Researcher: A lysine flanked by a tyrosine and a cysteine stands out in the loops of our target site, on a 2Fe-2S iron-sulfur cluster-binding protein from Bacillaceae.

The target sequence is: MKKDASARKDSFPSAPIEKKKPQKRPMKSVRPDVKNQRIVLSQKGNKYYVQPEKGKVLLDAALKQSQDVDYKCRKGTCGKCAVTVESGKDWLMPPSEREQSRLKEQVNKGVRLACQAVTR

The starting minibinder, 93 residues long, is: GLFRRLKYRKMLKLLEKNKDKFIKAAEEILKNNKGIISNEVESELFDVLEDIMGEKYHVEIADALDVLAPYKGKKMTAQEAYDKILDFMKENQ

Folding the sequences together gives this model.
Amino acid sequence: MKKDASARKDSFPSAPIEKKKPQKRPMKSVRPDVKNQRIVLSQKGNKYYVQPEKGKVLLDAALKQSQDVDYKCRKGTCGKCAVTVESGKDWLMPPSEREQSRLKEQVNKGVRLACQAVTR
Amino acid sequence: GLFRRLKYRKMLKLLEKNKDKFIKAAEEILKNNKGIISNEVESELFDVLEDIMGEKYHVEIADALDVLAPYKGKKMTAQEAYDKILDFMKENQ
């Protein structure tokens, strides 16, 4: 199990390590390595640890795993399921149009709607 | 701001007009959840309020339901839930 202090500043902005070298790797697989099989979320000062379940909505995976992420509408409109992805973002499909519309600039800061985000 | 307060004024009127509808639905939701407040109960109550008030108030409905957050894991009656939501809207109009 990879230990990780997900709140450390060297994980933000999640990609400074890659910034100096603008090299794109060929797309071989969209799914991360098994060893990094953990998504770390924060919401309202709480942290949640979710193992991705391929194709499952992030919120549903979290709740199944007893991570009681807050939510209300489940429709991607009210914003109450917003979470910051502290690590493991590669386990998530890209932000949906609904997420981009509701979150706008916050998407660029790693915020996702748990009720809309889908695990790879 | 002023537009947010006007929204709550309209929402308050709709909630009062539809009290019996809300109470009946909330009684069924709570009955199916052992009378205990949870995120799922709040999500179901969101749908009831949306039906009463309309999609344009999604953010305001969600903010109003946050009054129930301190009671997660605790029992609450449909009348108590109604009263807390109503009081929030009265305070924000």

Modeller: The binder meets those loops mainly through helices 2 and 3, with Glu42, Ser43, Leu65 and Asp66 surrounding that lysine, target Lys72. Every structure and binding outcome here is a computed prediction, not a measurement.

Researcher: Does a binder with glutamate in place of Asn39, glutamine in place of Glu40, tryptophan in place of Leu65 and glutamate in place of Asp66 hold the target more firmly?

Modeller: No, far less firmly in the prediction, with no reliable placement. Asn39 hydrogen-bonds to target Asp68, which glutamate might repel, and tryptophan might crowd target Lys72, but no substitution is isolated.

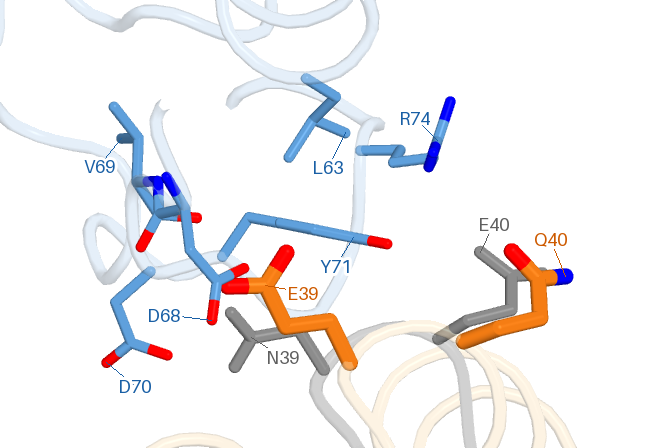
Glutamate and glutamine in place of Asn39 and Glu40, overlaid on the earlier pose near target Asp68, Tyr71 and Arg74, with old side chains gray, new ones orange and target residues blue. Dashes in these pictures mark polar contacts in a single prediction; the discussion ignores those that don't recur across predictions.

Researcher: Is the variant with leucine in place of Phe3 and Lys84, aspartate in place of His58 and serine in place of Ala69 a poorer binder?

Modeller: No, it is predicted to bind better, and becomes the current lead. Asp58 keeps histidine's hydrogen bond and packing with target Thr77, Ser69 grazes target Lys72, and neither leucine makes steady contact. Asp47 loses its salt bridge to target Lys75. These contacts leave the gain unexplained.

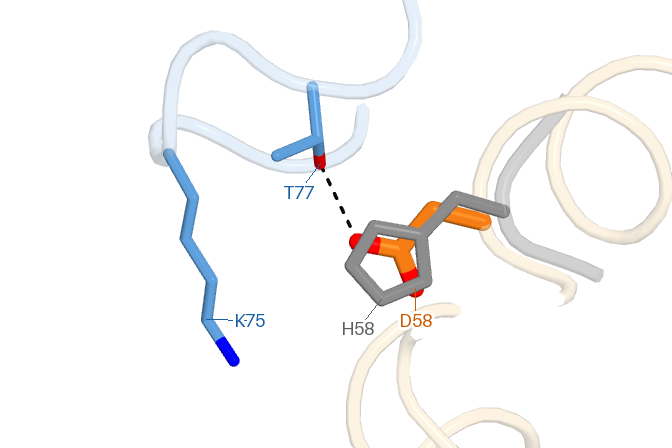
Aspartate in place of His58, beside target Lys75 and Thr77.

Researcher: Tell me plainly whether leucine in place of Phe46, phenylalanine in place of Asp63, alanine in place of Leu65 and arginine in place of Ser69 help or harm.

Modeller: They greatly harm predicted binding, leaving no trustworthy pose. In the lead, Phe46 rests against target Lys72, Cys73 and Cys78, while Asp63 pairs with target Lys80. Reduced packing and a more positive face near these lysines could both contribute.

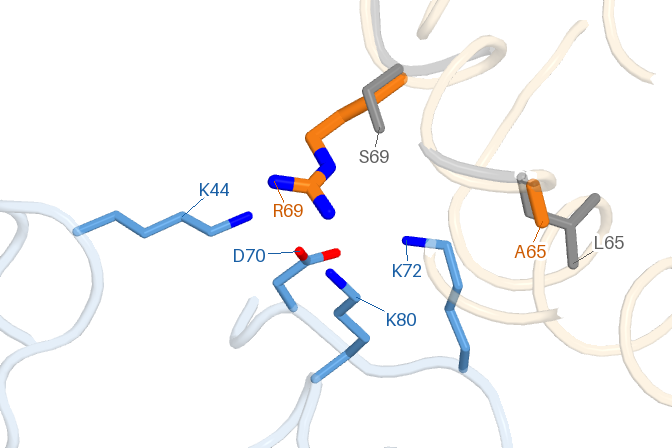
Arginine and alanine in place of Ser69 and Leu65, overlaid on the earlier pose near target Asp70 and Lys72.

Researcher: Classify the effect on binding of leucine in place of Phe46, glutamate in place of Ala62 and Asp66, and aspartate in place of Leu65.

Modeller: Sharply decreased, as modelled, and the placement is uncertain. Ala62 fits against target Cys78 and Lys80, where glutamate may lack room, though any of these substitutions could be responsible.

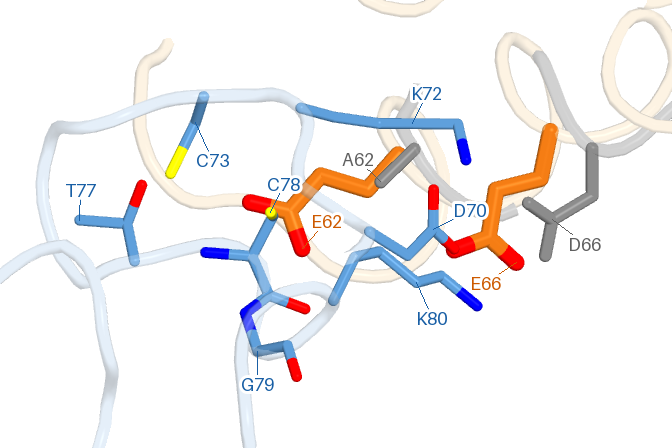
Glutamate in place of Ala62 and Asp66, overlaid on the earlier pose near target Lys72, Cys78 and Lys80.

Researcher: I'm curious whether proline in place of Phe46 leaves the target bound more firmly.

Modeller: No, far less firmly by prediction, without a dependable pose. Proline removes the ring lying against the target's cysteines and probably distorts helix 2, since it cannot donate a backbone hydrogen bond.

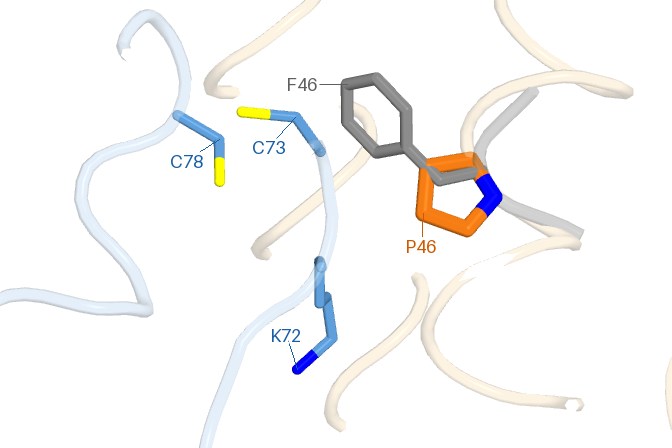
Proline in place of Phe46, overlaid on the earlier pose near target Lys72, Cys73 and Cys78.

Researcher: Is binding poorer with isoleucine in place of Asn39, asparagine in place of Glu42, histidine in place of Asp63 and glutamate in place of Asp66?

Modeller: Yes, it is expected to be much poorer, and no clear pose emerges. Glu42 and Asp63 form salt bridges with target Lys72 and Lys80 respectively, so losing their charges is one plausible cause.

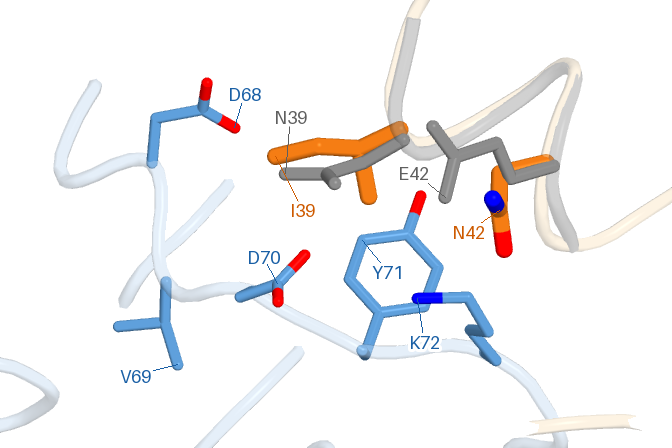
Isoleucine and asparagine in place of Asn39 and Glu42, overlaid on the earlier pose near target Asp68 and Lys72.

Researcher: Does phenylalanine in place of Glu40, Glu50 and Val59, with asparagine in place of Asp47, help or harm?

Modeller: It harms predicted binding. Position 40 loses its hydrogen bond to target Tyr71 and salt bridge to target Arg74, while position 50 trades a salt bridge with target Lys75 for packing. Positions 47 and 59 remain marginal. Removing several acids near this positive patch may be the cost.

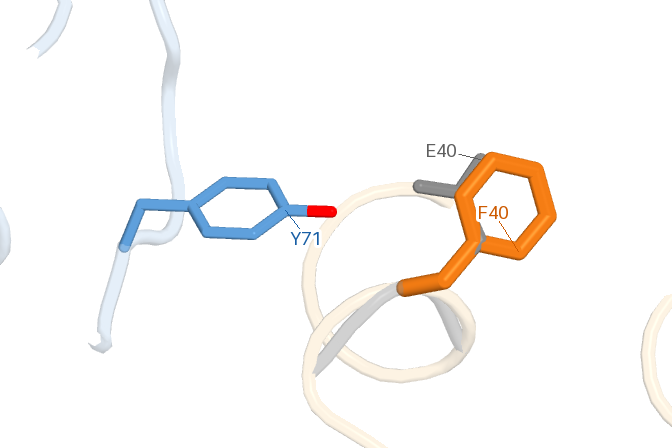
Phenylalanine in place of Glu40 near target Tyr71, with the old binder overlaid on the new pose.

Researcher: With asparagine in place of Asp66, is binding increased, decreased or unchanged?

Modeller: Greatly decreased in the computation. Asp66 forms salt bridges to target Lys72 and Lys80, whereas asparagine only hydrogen-bonds to the former. Because their shapes are similar, charge is probably what matters. New contacts, from Glu55 to target Lys75 and Ala62 to target Lys72, do not compensate.

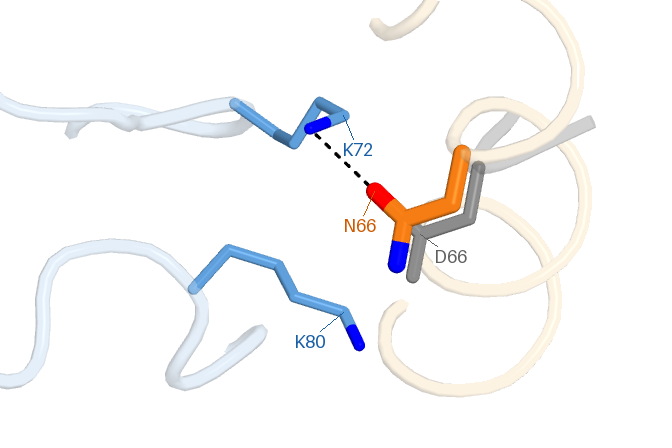
Asparagine in place of Asp66, beside target Lys72 and Lys80.

Researcher: Is the target held more firmly with histidine in place of Asn39, tyrosine in place of Glu40 and Glu42, and aspartate in place of Ala62?

Modeller: No, much less firmly as modelled, with no convincing placement. Losing Glu42's pairing with target Lys72, or pressing a charge against target Cys78 at position 62, might contribute.

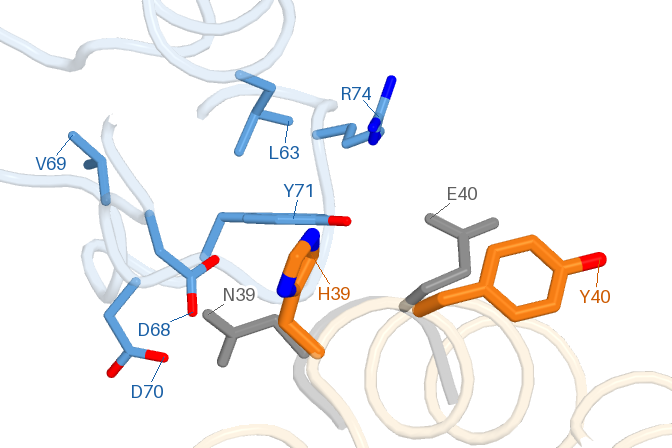
Histidine and tyrosine in place of Asn39 and Glu40, overlaid on the earlier pose near target Asp68, Tyr71 and Arg74.

Researcher: Does histidine in place of Asp58 make a poorer binder?

Modeller: No, an equivalent one by prediction, so Asp58 stays. Either residue hydrogen-bonds to target Thr77. Histidine also leans on target Lys75, which regains its salt bridge with Asp47. This reversal suggests that aspartate alone does not account for the earlier gain.

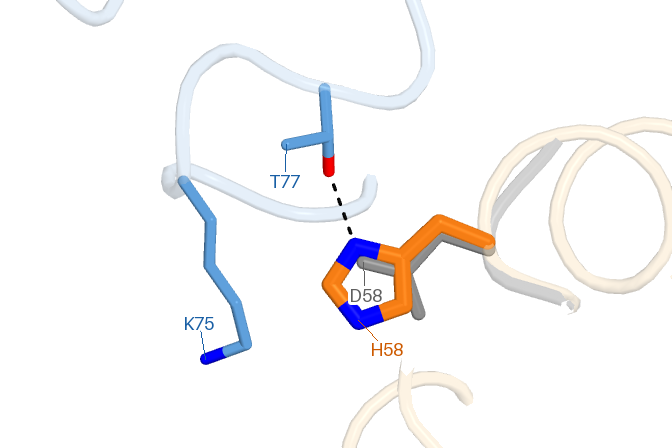
Histidine in place of Asp58 near target Lys75 and Thr77, with the old binder overlaid on the new pose.

Researcher: Tell me plainly whether isoleucine in place of Met89 helps or harms.

Modeller: Neither, really, in the prediction. This helix 4 position makes no steady target contact either way. Glu55 gains a salt bridge to target Lys75, but the lead stays.

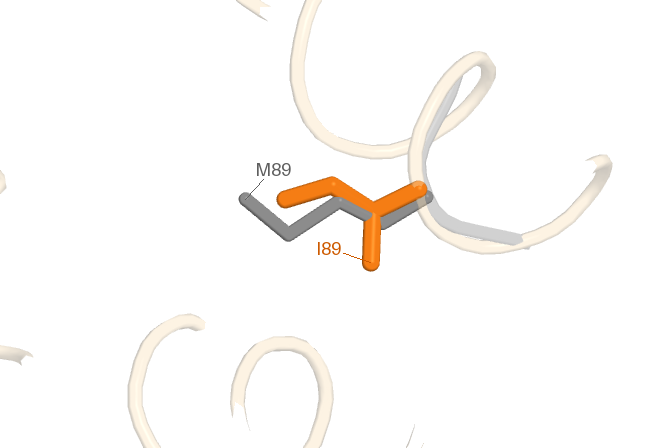
Isoleucine in place of Met89, with no target residue close enough to draw.

Researcher: Classify the effect of glutamine in place of Glu50.

Modeller: Predicted binding is about unchanged, and Glu50 stays. Its salt bridge to target Lys75 dwindles to a glancing contact, but Asp47 picks up that lysine, suggesting that neighbouring acids can cover for each other.

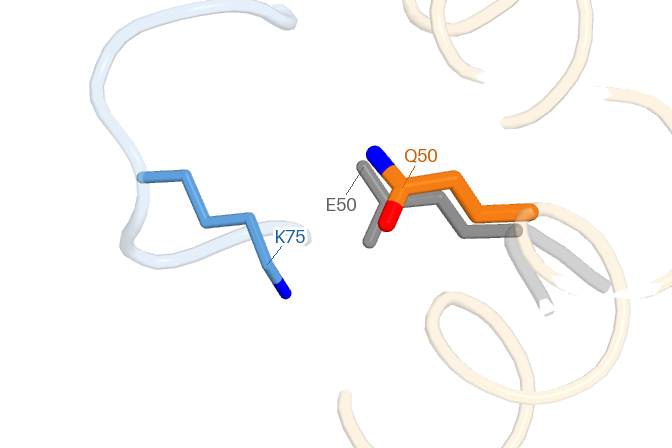
Glutamine in place of Glu50, beside target Lys75.

Researcher: Does arginine in place of Glu40 leave the target bound more firmly?

Modeller: Yes, more firmly by prediction, and this variant becomes the current lead. Arginine only brushes target Tyr71, giving up the hydrogen bond there and the salt bridge to target Arg74. Glu55 gains a bridge to target Lys75, but that also appears in variants that do not improve, so the contacts offer no clear explanation.

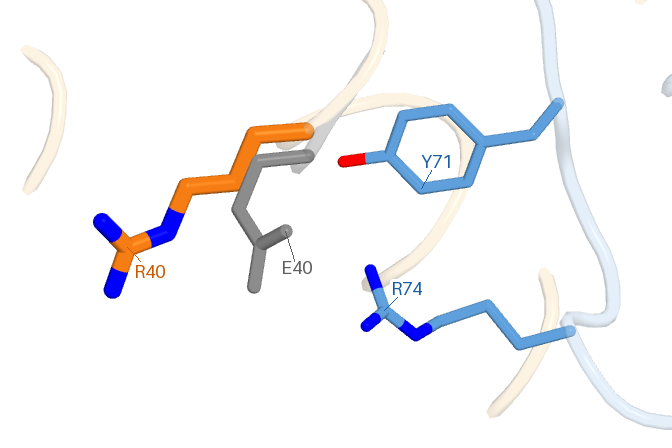
Arginine in place of Glu40, beside target Tyr71 and Arg74.

Researcher: Is the variant with isoleucine in place of Ala62 a poorer binder?

Modeller: Yes, far poorer as computed, with no reliable pose. Alanine's methyl group nestles against target Cys78 and Lys80, and a larger, branched side chain probably holds helix 3 away from them.

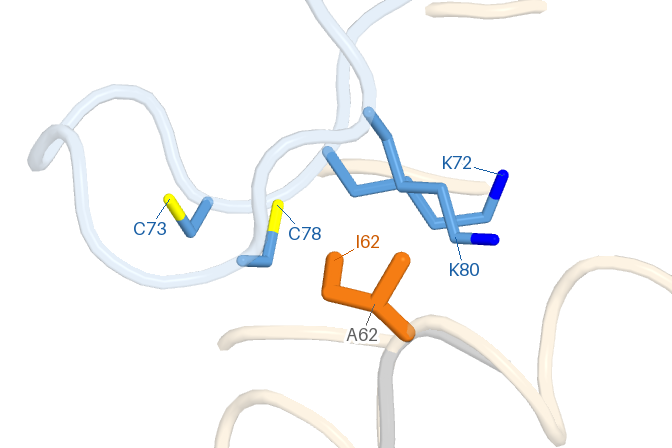
Isoleucine in place of Ala62, overlaid on the earlier pose near target Cys78 and Lys80.

Researcher: Does proline in place of Ser43 help or harm?

Modeller: It severely harms modelled binding. Proline still touches target Tyr71 and Lys72 but loses serine's hydrogen bond to that lysine's backbone. Asn39 also loses contact with target Asp70 and Tyr71. The missing bond and a strained helix could both matter.

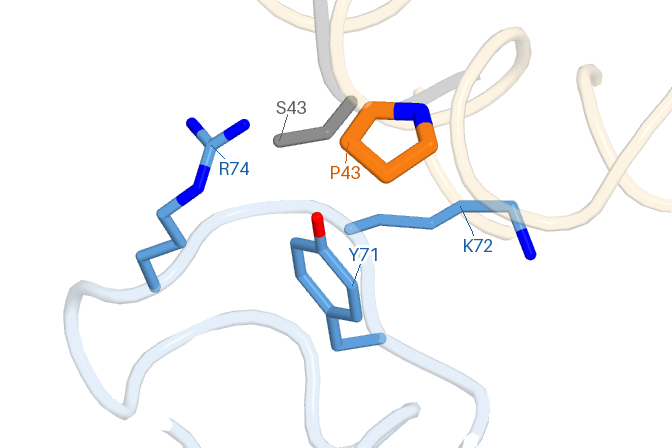
Proline in place of Ser43, beside target Tyr71, Lys72 and Arg74.

Researcher: How would you classify leucine in place of Asn39?

Modeller: Predicted binding is roughly unchanged, so Asn39 stays. Asparagine hydrogen-bonds to target Asp68, Asp70 and the Val69 backbone, whereas leucine lies against target Glu97 and Arg98. The pose differs, so this does not show that leucine suits the original site.

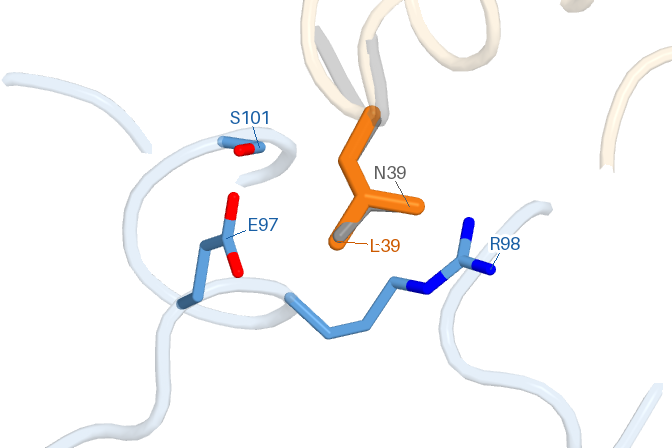
Leucine in place of Asn39 near target Glu97 and Arg98, with the old binder overlaid on the new pose.

Researcher: Is binding firmer with aspartate in place of Asn39, leucine in place of Glu55 and Ala62, and glutamate in place of Asp66?

Modeller: No, it is predicted to be far weaker, with the pose unresolved. Aspartate might repel target Asp68 and Asp70, and Leu62 might crowd target Cys78, but their effects cannot be separated from the rest.

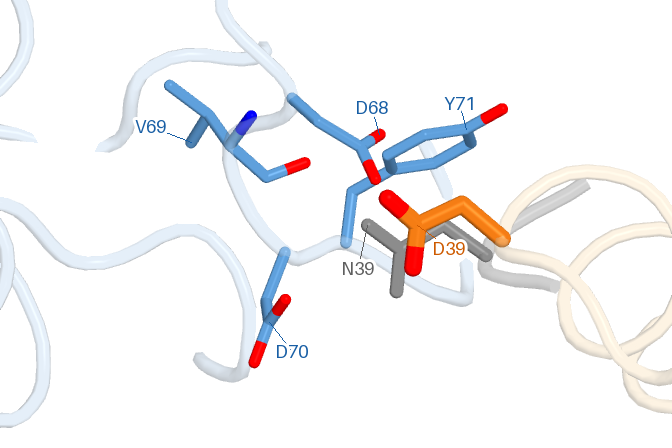
Aspartate in place of Asn39, overlaid on the earlier pose near target Asp68 and Asp70.

Researcher: Do tyrosine in place of Asn39, asparagine in place of Asp58, arginine in place of Ala62 and aspartate in place of Ser69 make a poorer binder?

Modeller: Yes, a much poorer one by prediction, lacking a credible placement. Among the possible causes, arginine brings bulk and positive charge toward target Lys80, and asparagine cannot keep the salt bridge that this lead's Asp58 makes with target Lys75.

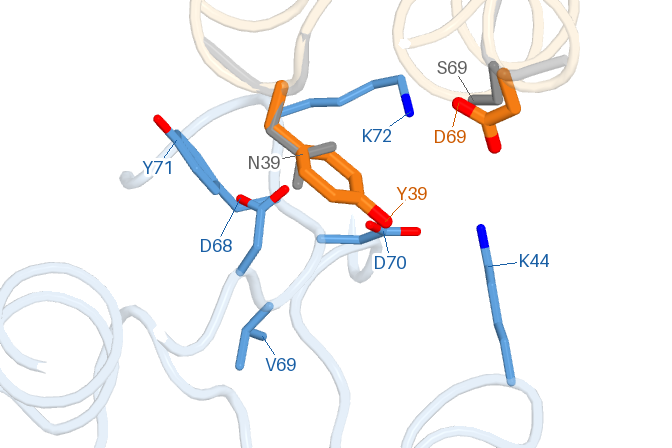
Tyrosine and aspartate in place of Asn39 and Ser69, overlaid on the earlier pose near target Asp68, Asp70 and Lys72.

Researcher: Tell me whether tyrosine in place of Ser43, glycine in place of Phe46, glutamine in place of Asp58 and leucine in place of Val59 help or harm.

Modeller: They greatly harm expected binding. The pose shifts, with Tyr43 reaching target Leu59, Asp60, Leu63 and Arg74, and Gln58 and Leu59 meeting target Lys75. These contacts apparently cannot replace Ser43's bond to the target Lys72 backbone, Phe46's packing and Asp58's hold on target Thr77.

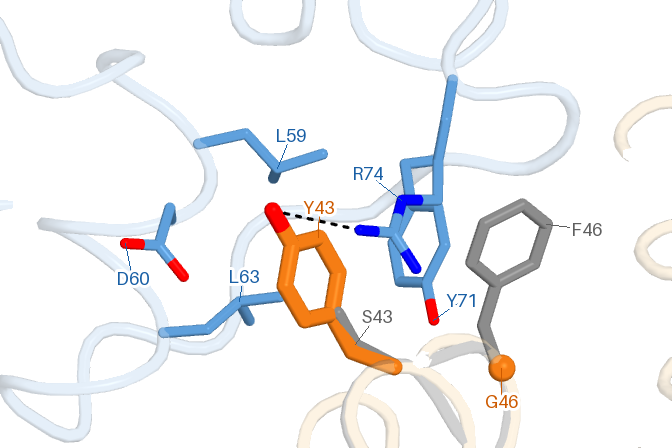
Tyrosine and glycine in place of Ser43 and Phe46 near target Leu63, Tyr71 and Arg74, with the old binder overlaid on the new pose.

Researcher: Which design is best overall?

Modeller: The one carrying Leu3, Arg40, Asp58, Ser69 and Leu84. It is predicted to bind far better than the start, with a confidently modelled interface.

Its sequence is: GLLRRLKYRKMLKLLEKNKDKFIKAAEEILKNNKGIISNRVESELFDVLEDIMGEKYDVEIADALDVLSPYKGKKMTAQEAYDLILDFMKENQ

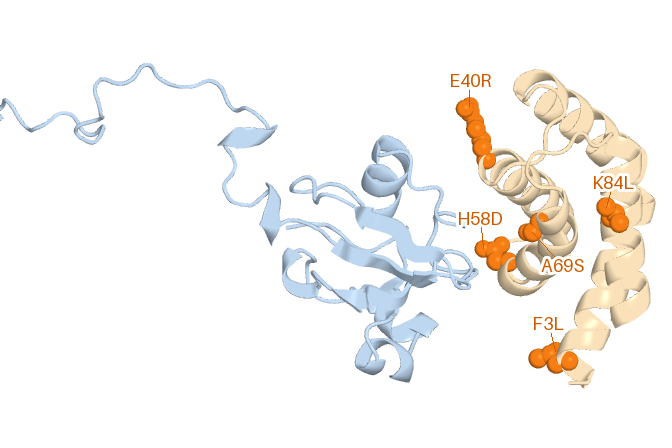
The final complex, with the target pale blue, the binder pale orange and side chains that differ from the start as orange spheres.

Researcher: What does this target want from a binder?

Modeller: The predictions favor acids facing its lysines. Asp66, between target Lys72 and Lys80, has the clearest support, with Glu42 and Asp63 alongside. Glu50, Glu55 and Asp58 meet target Lys75, where there is more latitude: position 50 tolerates glutamine, and position 58 tolerates histidine, which keeps the bond to target Thr77. The binder's own Lys72 pairs with target Asp70.

They also favor a close fit, with a small Ala62 against target Cys78, Ser43 bonding to the target backbone, and hydrophobic Phe46 and Leu65 against target Lys72, although Leu65 is never changed alone. Neutral, polar Asn39 suits target Asp68 and Asp70 in this pose. At position 40, arginine is preferred to glutamate despite the lost salt bridge.

The predictions argue against neutralizing Asp66, enlarging Ala62, putting proline at position 43 or 46, or removing several interface acids at once.